Tuning a minibinder against a MarR family regulator

The target is a MarR family winged helix-turn-helix transcriptional regulator from Actinomycetes.

Target sequence: MIENSDAVDGGVGPLSAYREAVDAKYGAGSRYGVALHLMRVERHVGATIESVLRQYKLSRPQWSVLTILHLAPATRIPLGRIATALQVHGTIITNAVDRLAVLGLAERVVDPGDRRSVLAIITDDGERCVDDIMTKLAEQQFGLKELAARDIGTLSRILNTVCPEE

Starting binder: MDLDEFYDYIFGNYDLDIDDSNQDYDAYFEIYDFLDEYLDEQDPRDPLIRALRDALEDANYAVNYGYPQLRYLRLIRDITEEIMR

Here is the predicted structure of the unmutated complex.
């Protein structure tokens, strides 16, 4: 690397050395090495998503709720169902929906058929926000721009084998 | 704006010494917007700069994984005070 010294910068300079040590100790392509790499890929994709979301003053849980509401076949979704779909604690969903309501992107309503149940509804502003964010994420290819379309398809099949969606 | 102006603005406008169960997303996003740029301009080997970056990363993780963030925002305040001295 000609322009950069081999000095460690303030970021991830030693990360490649760490990955090389794992491969040397446990073997290239080891299940342990792959597991560690998947967790770093999640952080990479997550950081890309987070950088776009910050432009809209949103966190990932708030974004996840918005996308569930945007994509759901029903217009009114119980908060408990959202929490189950995302496999997170219900207080996380309550906090996310409350924030979205402050921002005018979603609303809370009491279920007229069950007063102990609260429903979430995406607003028109929320729909536009999802579209805007999706456009920006697509421009960054969701942090996956190094992968060709064929590789994306292969990866999708591999991930579904490890952790089936249904 | 500089670090002193950021400190006075943020910690004069947001009360972070409240119940940890509370969330203050506006404070978090304003802190992140400023510090992300500020820290990129600082010496990453400075122990206080590293501590501040680590606290910002912890706050970012807490916000984006649904955990309480206020304690990390208070830590950011405390480290910023040390840098300003």
């Amino acid at each position: 690397m000609i322009e950069n010294s081999d000095a460690v910068d303030g970021g991830v300079g030693p990360l490649s050395a760490y990955r090389e040590a794992v491969d040397a100790k446990y073997g290239a392509g080891s299940r342990y090495g792959v597991a560690l790499h998947l967790m770093r890929v999640e952080r990479h994709v997550g950081a890309t998503i987070e950088s776009v979301l910050r432009q809209y003053k949103l966190s990932r849980p708030q974004w996840s709720v918005l996308t569930i509401l945007h994509l759901a076949p029903a217009t009114r979704i119980p908060l408990g169902r959202i929490a189950t779909a995302l496999q997170v604690h219900g207080t996380i969903i309550t906090n996310a929906v409350d924030r979205l309501a402050v921002l005018g992107l979603a609303e809370r309503v009491v279920d007229p058929g069950d007063r102990r149940s609260v429903l979430a509804i995406i607003t028109d502003d929320g729909e536009r926000c999802v579209d805007d964010i999706m456009t920006k994420l697509a421009e960054q290819q969701f942090g996956l721009k190094e992968l060709a379309a064929r590789d994306i398809g292969t990866l999708s099949r591999i991930l579904n084998t490890v952790c089936p969606e249904e | 704006m500089d670090l002193d102006e950021f400190y006075d603005y943020i910690f004069g406008n947001y009360d972070l010494d409240i119940d940890d169960s509370n969330q203050d997303y506006d404070a978090y996003f304003e802190i992140y917007d400023f510090l992300d740029e500020y820290l990129d301009e600082q010496d990453p080997r400075d122990p206080l700069i590293r501590a501040l970056r680590d606290a910002l990363e912890d706050a970012n993780y807490a916000v984006n994984y649904g955990y309480p963030q206020l304690r990390y925002l208070r830590l950011i305040r405390d480290i910023t005070e040390e840098i300003m001295r």

All the structures and binding effects here are model predictions, and experiments might show something different.

The first candidate is Y25W+D26M, in the binder's second helix. In the starting design, which serves as the running best, Tyr25 rests against the target's Arg99, and Asp26 forms a salt bridge with the same arginine. The change is predicted to hurt binding, so the starting design stays. Trp25 reaches more of the target, hydrogen bonding to Gln62 and lying against Gln62, Arg99 and Leu103, but Met26 makes no lasting contact. The lost charge pair may outweigh what the larger ring adds, though the two effects can't be separated here.

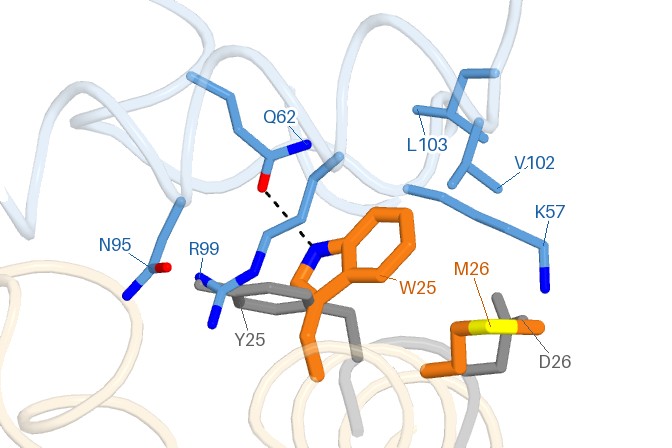
Y25W+D26M near the target's Gln62, Arg99 and Leu103, with old side chains in gray, new ones in orange and target residues in blue. Dashes in these pictures mark polar contacts in a single prediction; a bond that most other predictions lack is treated as absent in the text.

Next is V63Q, in the binder's third helix, where Val63 sits against Ser59 in a target loop. Modelled in complex with the target, this variant seems a much weaker binder, and it is set aside. No reliable bound arrangement emerges, so there are no new contacts to inspect. One possibility is that this spot suits a compact, nonpolar side chain and can't accommodate a longer, polar glutamine.

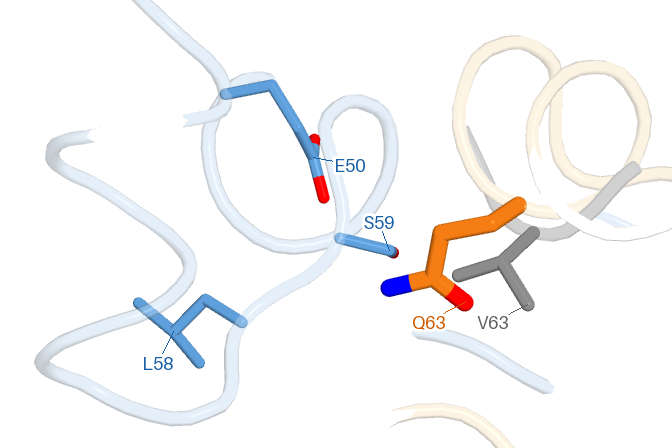
V63Q with the target's Glu50, Leu58 and Ser59.

D33W+P44H changes two separate parts of the binder. Asp33, in the second helix, makes a salt bridge with the target's Lys57, while Pro44 lies in a loop and has no consistent contact with the target. This variant is one to drop, with far worse predicted binding. Its position on the target is too uncertain to interpret. Trading a charge partner for a bulky ring could be responsible, as could losing a proline that stiffens the loop.

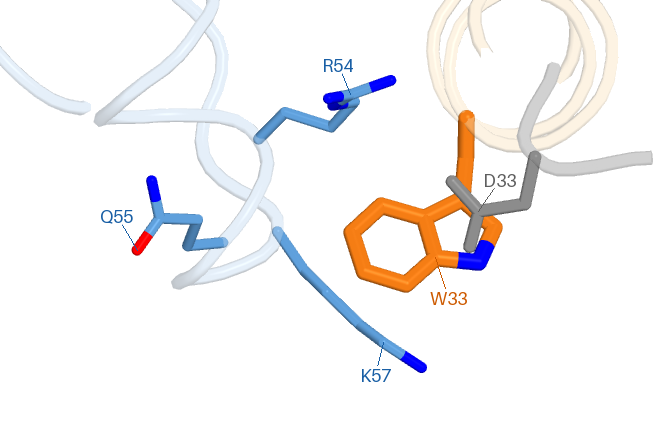
D33W with the target's Arg54, Gln55 and Lys57.

N64D turns an amide in the binder's third helix into an acid of nearly the same shape. Asn64 lies against the target's Glu50 and Arg60 and hydrogen bonds to the backbone of Arg60. With N64D on the binder, predicted binding is sharply down on the running best, and Asn64 stays.

Asp64 still touches both residues, but it brings a negative charge close to Glu50 and no longer makes the backbone bond. The binder's Asn60 also loses its hydrogen bonds to Glu50 and Arg54, and its Tyr65 loses the one to Arg60, although its Tyr28 gains one to Arg54. Repulsion from Glu50 probably unsettles the whole polar network.

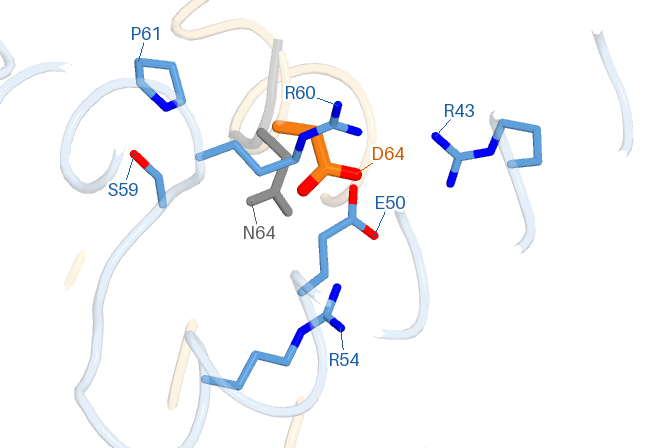
N64D among the target's Glu50, Arg54, Arg60 and Pro61.

F29K alters a residue in the binder's second helix that nestles against the target's Arg54, Lys57 and Leu58. Relative to the running best, it is predicted to bind far worse, and it is not kept. The model can't place this variant with confidence. The chemistry suggests why: a phenyl ring can lie against leucine and the greasy stems of arginine and lysine, whereas Lys29 would bring a positive charge to an already positive patch.

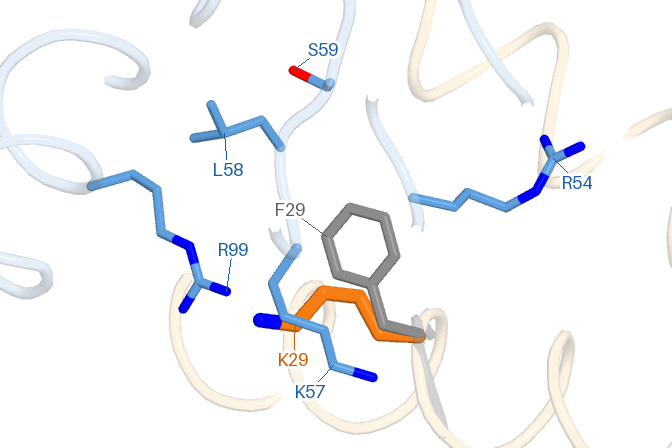
The F29K variant laid onto the earlier design's pose, beside the target's Arg54, Lys57 and Leu58.

F29V replaces the same ring, with its contacts to Arg54, Lys57 and Leu58, by a small nonpolar side chain. The binder with F29V is a weaker predicted hit than the running best, though the fall is smaller than with lysine, and Phe29 remains. Val29 touches only Lys57. Being hydrophobic is apparently not enough here, since the side chain also needs the reach to cover the patch.

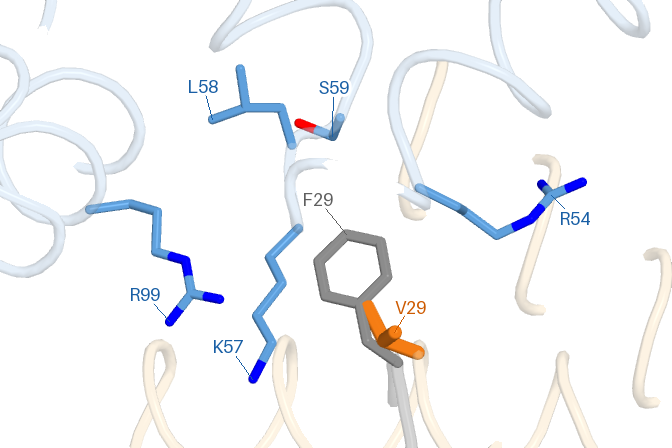
F29V with the target's Arg54, Lys57 and Leu58.

N22Q lengthens a side chain in the binder's second helix by one methylene group. Asn22 has no stable contact with the target. The change is predicted to help binding, and this candidate becomes the running best. Gln22 hydrogen bonds to the target's Arg99 and settles against both Arg99 and Val102. The extra length probably lets the same amide group reach a surface that asparagine falls short of.

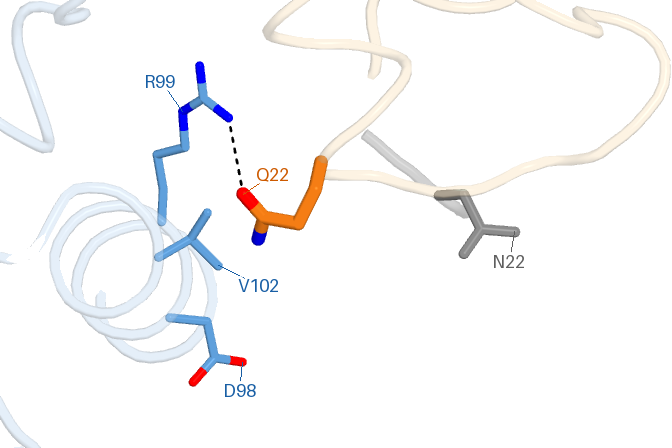
N22Q near the target's Asp98, Arg99 and Val102, with the old binder laid onto the new pose.

With Gln22 now in place, E30D shortens an acidic side chain further along that helix. Glu30 does not engage the target in any sustained way. In the modelled complex, the variant seems about the same as a binder, so the running best keeps Glu30. Asp30 does form a salt bridge with the target's Lys57, and the contacts don't explain why this brings no gain. Charge pairs exposed to water are often worth little, which may be the case here.

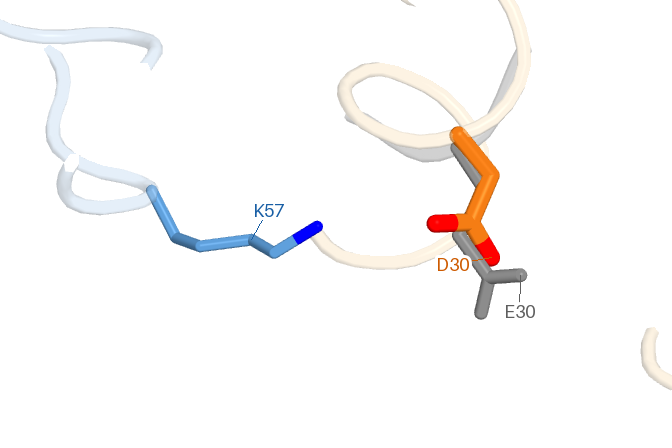
E30D with the target's Lys57.

D26E+Y32K changes two more residues in the binder's second helix. Asp26 pairs with the target's Arg99, while Tyr32 lies along the target's Arg54 and hydrogen bonds to it. This variant is dropped, as it is predicted to bind the target far worse.

Glu26 preserves the salt bridge. Lys32 still touches Arg54, but it puts like charges side by side and lacks the tyrosine's hydrogen bond. The binder's Asn60 also loses its bond to Arg54, while its Asp36 picks up a salt bridge there. The disturbance around Arg54 makes Y32K the likelier cause, although neither mutation is tested alone.

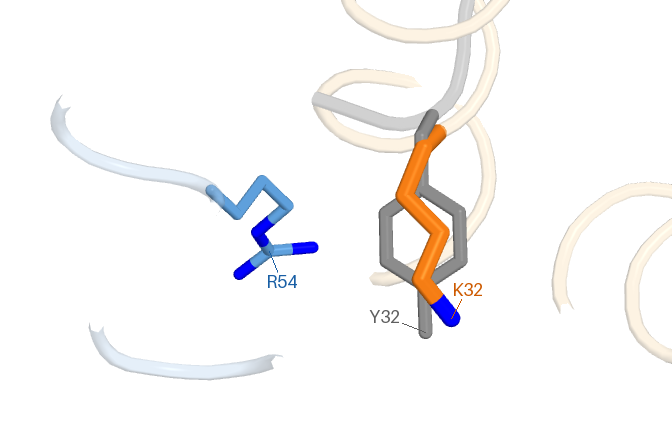
Y32K beside the target's Arg54.

Y65R moves to the binder's third helix, where Tyr65 hydrogen bonds to the target's Glu42, Arg43 and Arg60. With Y65R on the binder, predicted binding is roughly flat against the running best, and the mutation is not adopted. Arg65 makes none of those bonds and sits near the like charge of Arg60. That this costs so little suggests the tyrosine's bonds contribute less than their appearance implies.

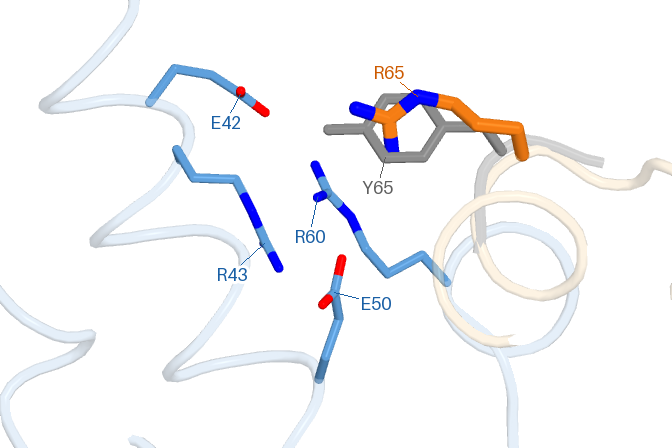
Y65R with the target's Glu42, Arg43, Glu50 and Arg60.

F29W+N64R enlarges a residue in each of the binder's contacting helices. Phe29 covers the target's Arg54, Lys57 and Leu58, and Asn64 fits against Glu50 and Arg60, bonding to the latter's backbone. Relative to the running best, the pair is expected to bind much worse, and both mutations are discarded. The prediction offers no dependable placement on the target. Tryptophan may be too large for its patch, or the new arginine may crowd and repel Arg60, but the result can't be assigned to either.

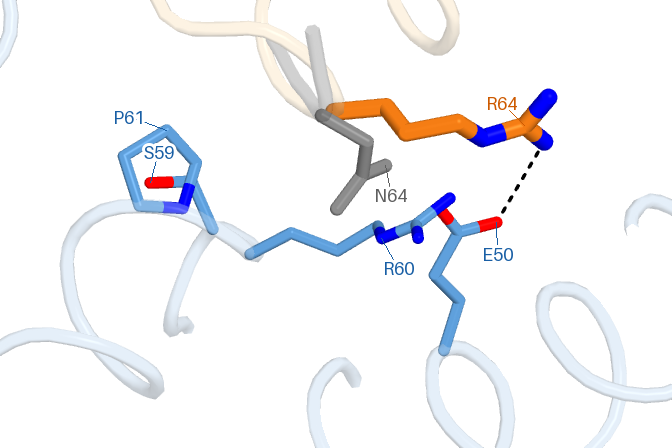
N64R with the target's Glu50, Ser59, Arg60 and Pro61.

Y65S+Q69N shrinks the binder's Tyr65, the hydrogen bond partner of the target's Glu42, Arg43 and Arg60. It also shortens Gln69, a binder loop residue with no regular target contact. The binder with Y65S+Q69N is a stronger predicted hit and takes over as the running best, carrying Gln22 with it.

Ser65 only grazes the target's Pro61 and Ile92, and Asn69 still makes no consistent contact. The gains appear elsewhere on the binder: Ser21 hydrogen bonds to the target's Asn95, Tyr25 meets Gln62, and Tyr67 leans on Ile92. A smaller residue at position 65 may let the binder settle differently, which would fit the lack of benefit from bulky arginine. The loop mutation could contribute too, so the credit belongs to the pair.

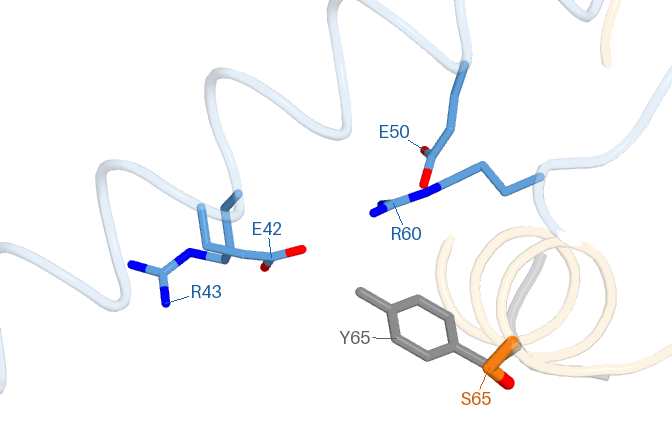
Y65S with the target's Glu42, Arg43, Glu50 and Arg60.

S21K+Y67S is made on this updated design. Ser21, in the binder's second helix, hydrogen bonds to the target's Asn95, and Tyr67, in a binder loop, rests on Ile92 and Asn95. The change is predicted to hurt binding and is not carried forward. Lys21 touches Asn95 without the hydrogen bond, and Ser67 merely brushes it and no longer reaches Ile92. The binder's Tyr25 also loses its contact with Gln62 and a hydrogen bond to Asn95. Together the mutations seem to loosen this side of the interface.

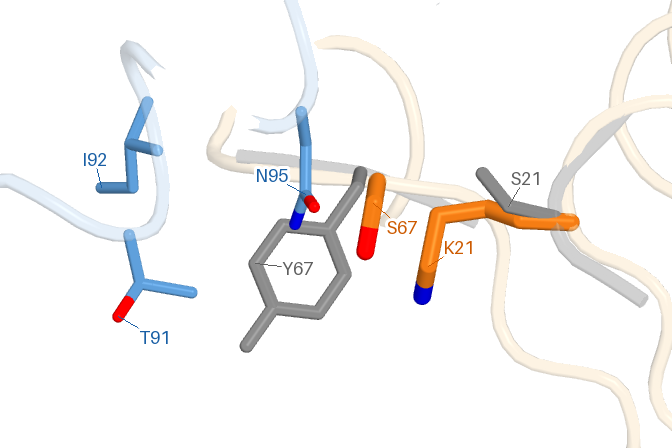
S21K+Y67S with the target's Thr91, Ile92 and Asn95.

Y32R+N60A changes binder residues that share a partner. Tyr32 lies against the target's Arg54 and hydrogen bonds to it, while Asn60, in the third helix, hydrogen bonds to both Glu50 and Arg54. The modelled variant appears to be a weaker binder, so the running best stands. Arg32 keeps contact with Arg54 but shares its charge, and Ala60 falls out of steady contact. The binder's Asp33 and Asp36 gain salt bridges to Lys57 and Arg54 respectively, which apparently don't compensate. Either mutation could account for the loss.

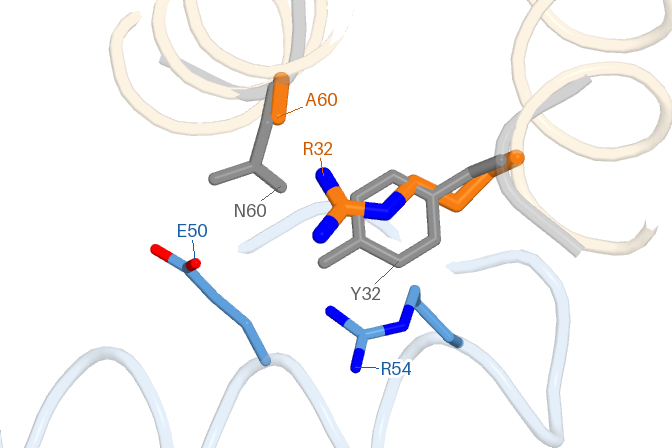
Y32R+N60A with the target's Glu50 and Arg54.

Q22Y puts an aromatic ring in place of the binder's Gln22, which hydrogen bonds to the target's Arg99 and touches both Arg99 and Val102. The variant is predicted to bind worse and is dropped. Tyr22 retains only the contact with Val102, and the neighbouring Ser21 loses its hydrogen bond to the target's Asn95. With asparagine seemingly too short and tyrosine missing Arg99, the position appears to suit glutamine's combination of reach, flexibility and a polar tip.

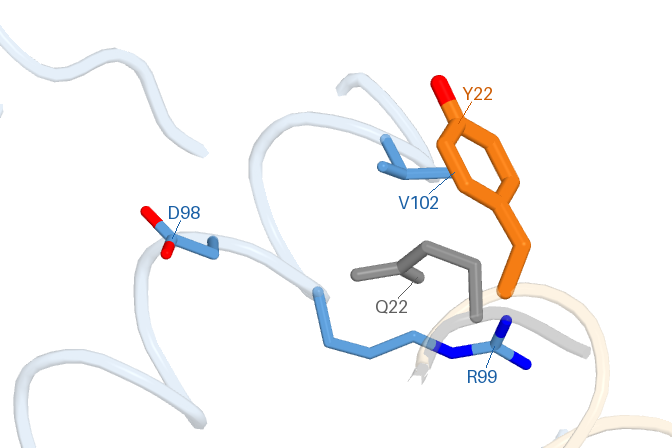
Q22Y with the target's Asp98, Arg99 and Val102.

The best design overall is therefore N22Q+Y65S+Q69N. It is predicted to bind far better than the starting design, and its interface is modelled with confidence.

Final binder: MDLDEFYDYIFGNYDLDIDDSQQDYDAYFEIYDFLDEYLDEQDPRDPLIRALRDALEDANYAVNSGYPNLRYLRLIRDITEEIMR

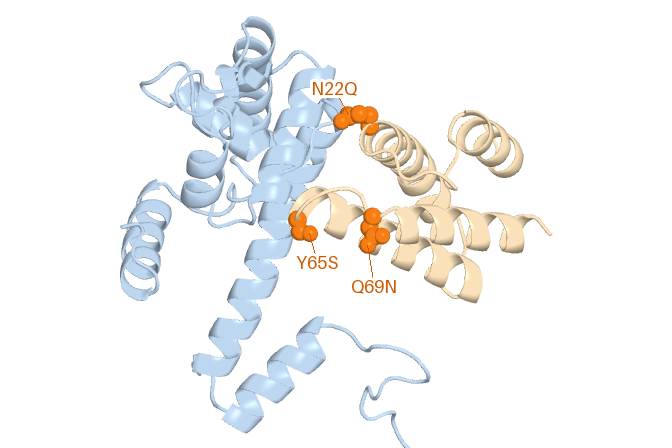
The whole final complex, with the target in pale blue, the binder in pale orange and the side chains that differ from the start as orange spheres.

Around the target's Arg54, Lys57 and Leu58, the predictions favor aromatic and neutral polar side chains on the binder: phenylalanine at 29, tyrosine at 32, and asparagine at 60 bridging Glu50 and Arg54. Nearby they favor compact Val63 against the target's Ser59 and uncharged Asn64 against Glu50 and the Arg60 backbone. Toward the target's Asn95 and Arg99, the favored binder residues are a small hydroxyl at 21, glutamine at 22, tyrosine at 25 and an acid at 26, with Tyr67 covering the target's Ile92. Serine at 65 is favored in combination with asparagine at 69. The support is most direct for positions 22, 29, 63 and 64, where single mutations shift the predicted binding.

The predictions argue against positive charges at binder positions 29 and 32, an acid at 64, a smaller side chain at 29, a longer polar one at 63 and a bulky ring at 22. They also give little reward for simply adding salt bridges to Lys57 or Arg54. What they favor is a close fit to this arginine-rich surface, with rings lying along its side chains and amides of the right length reaching its polar groups.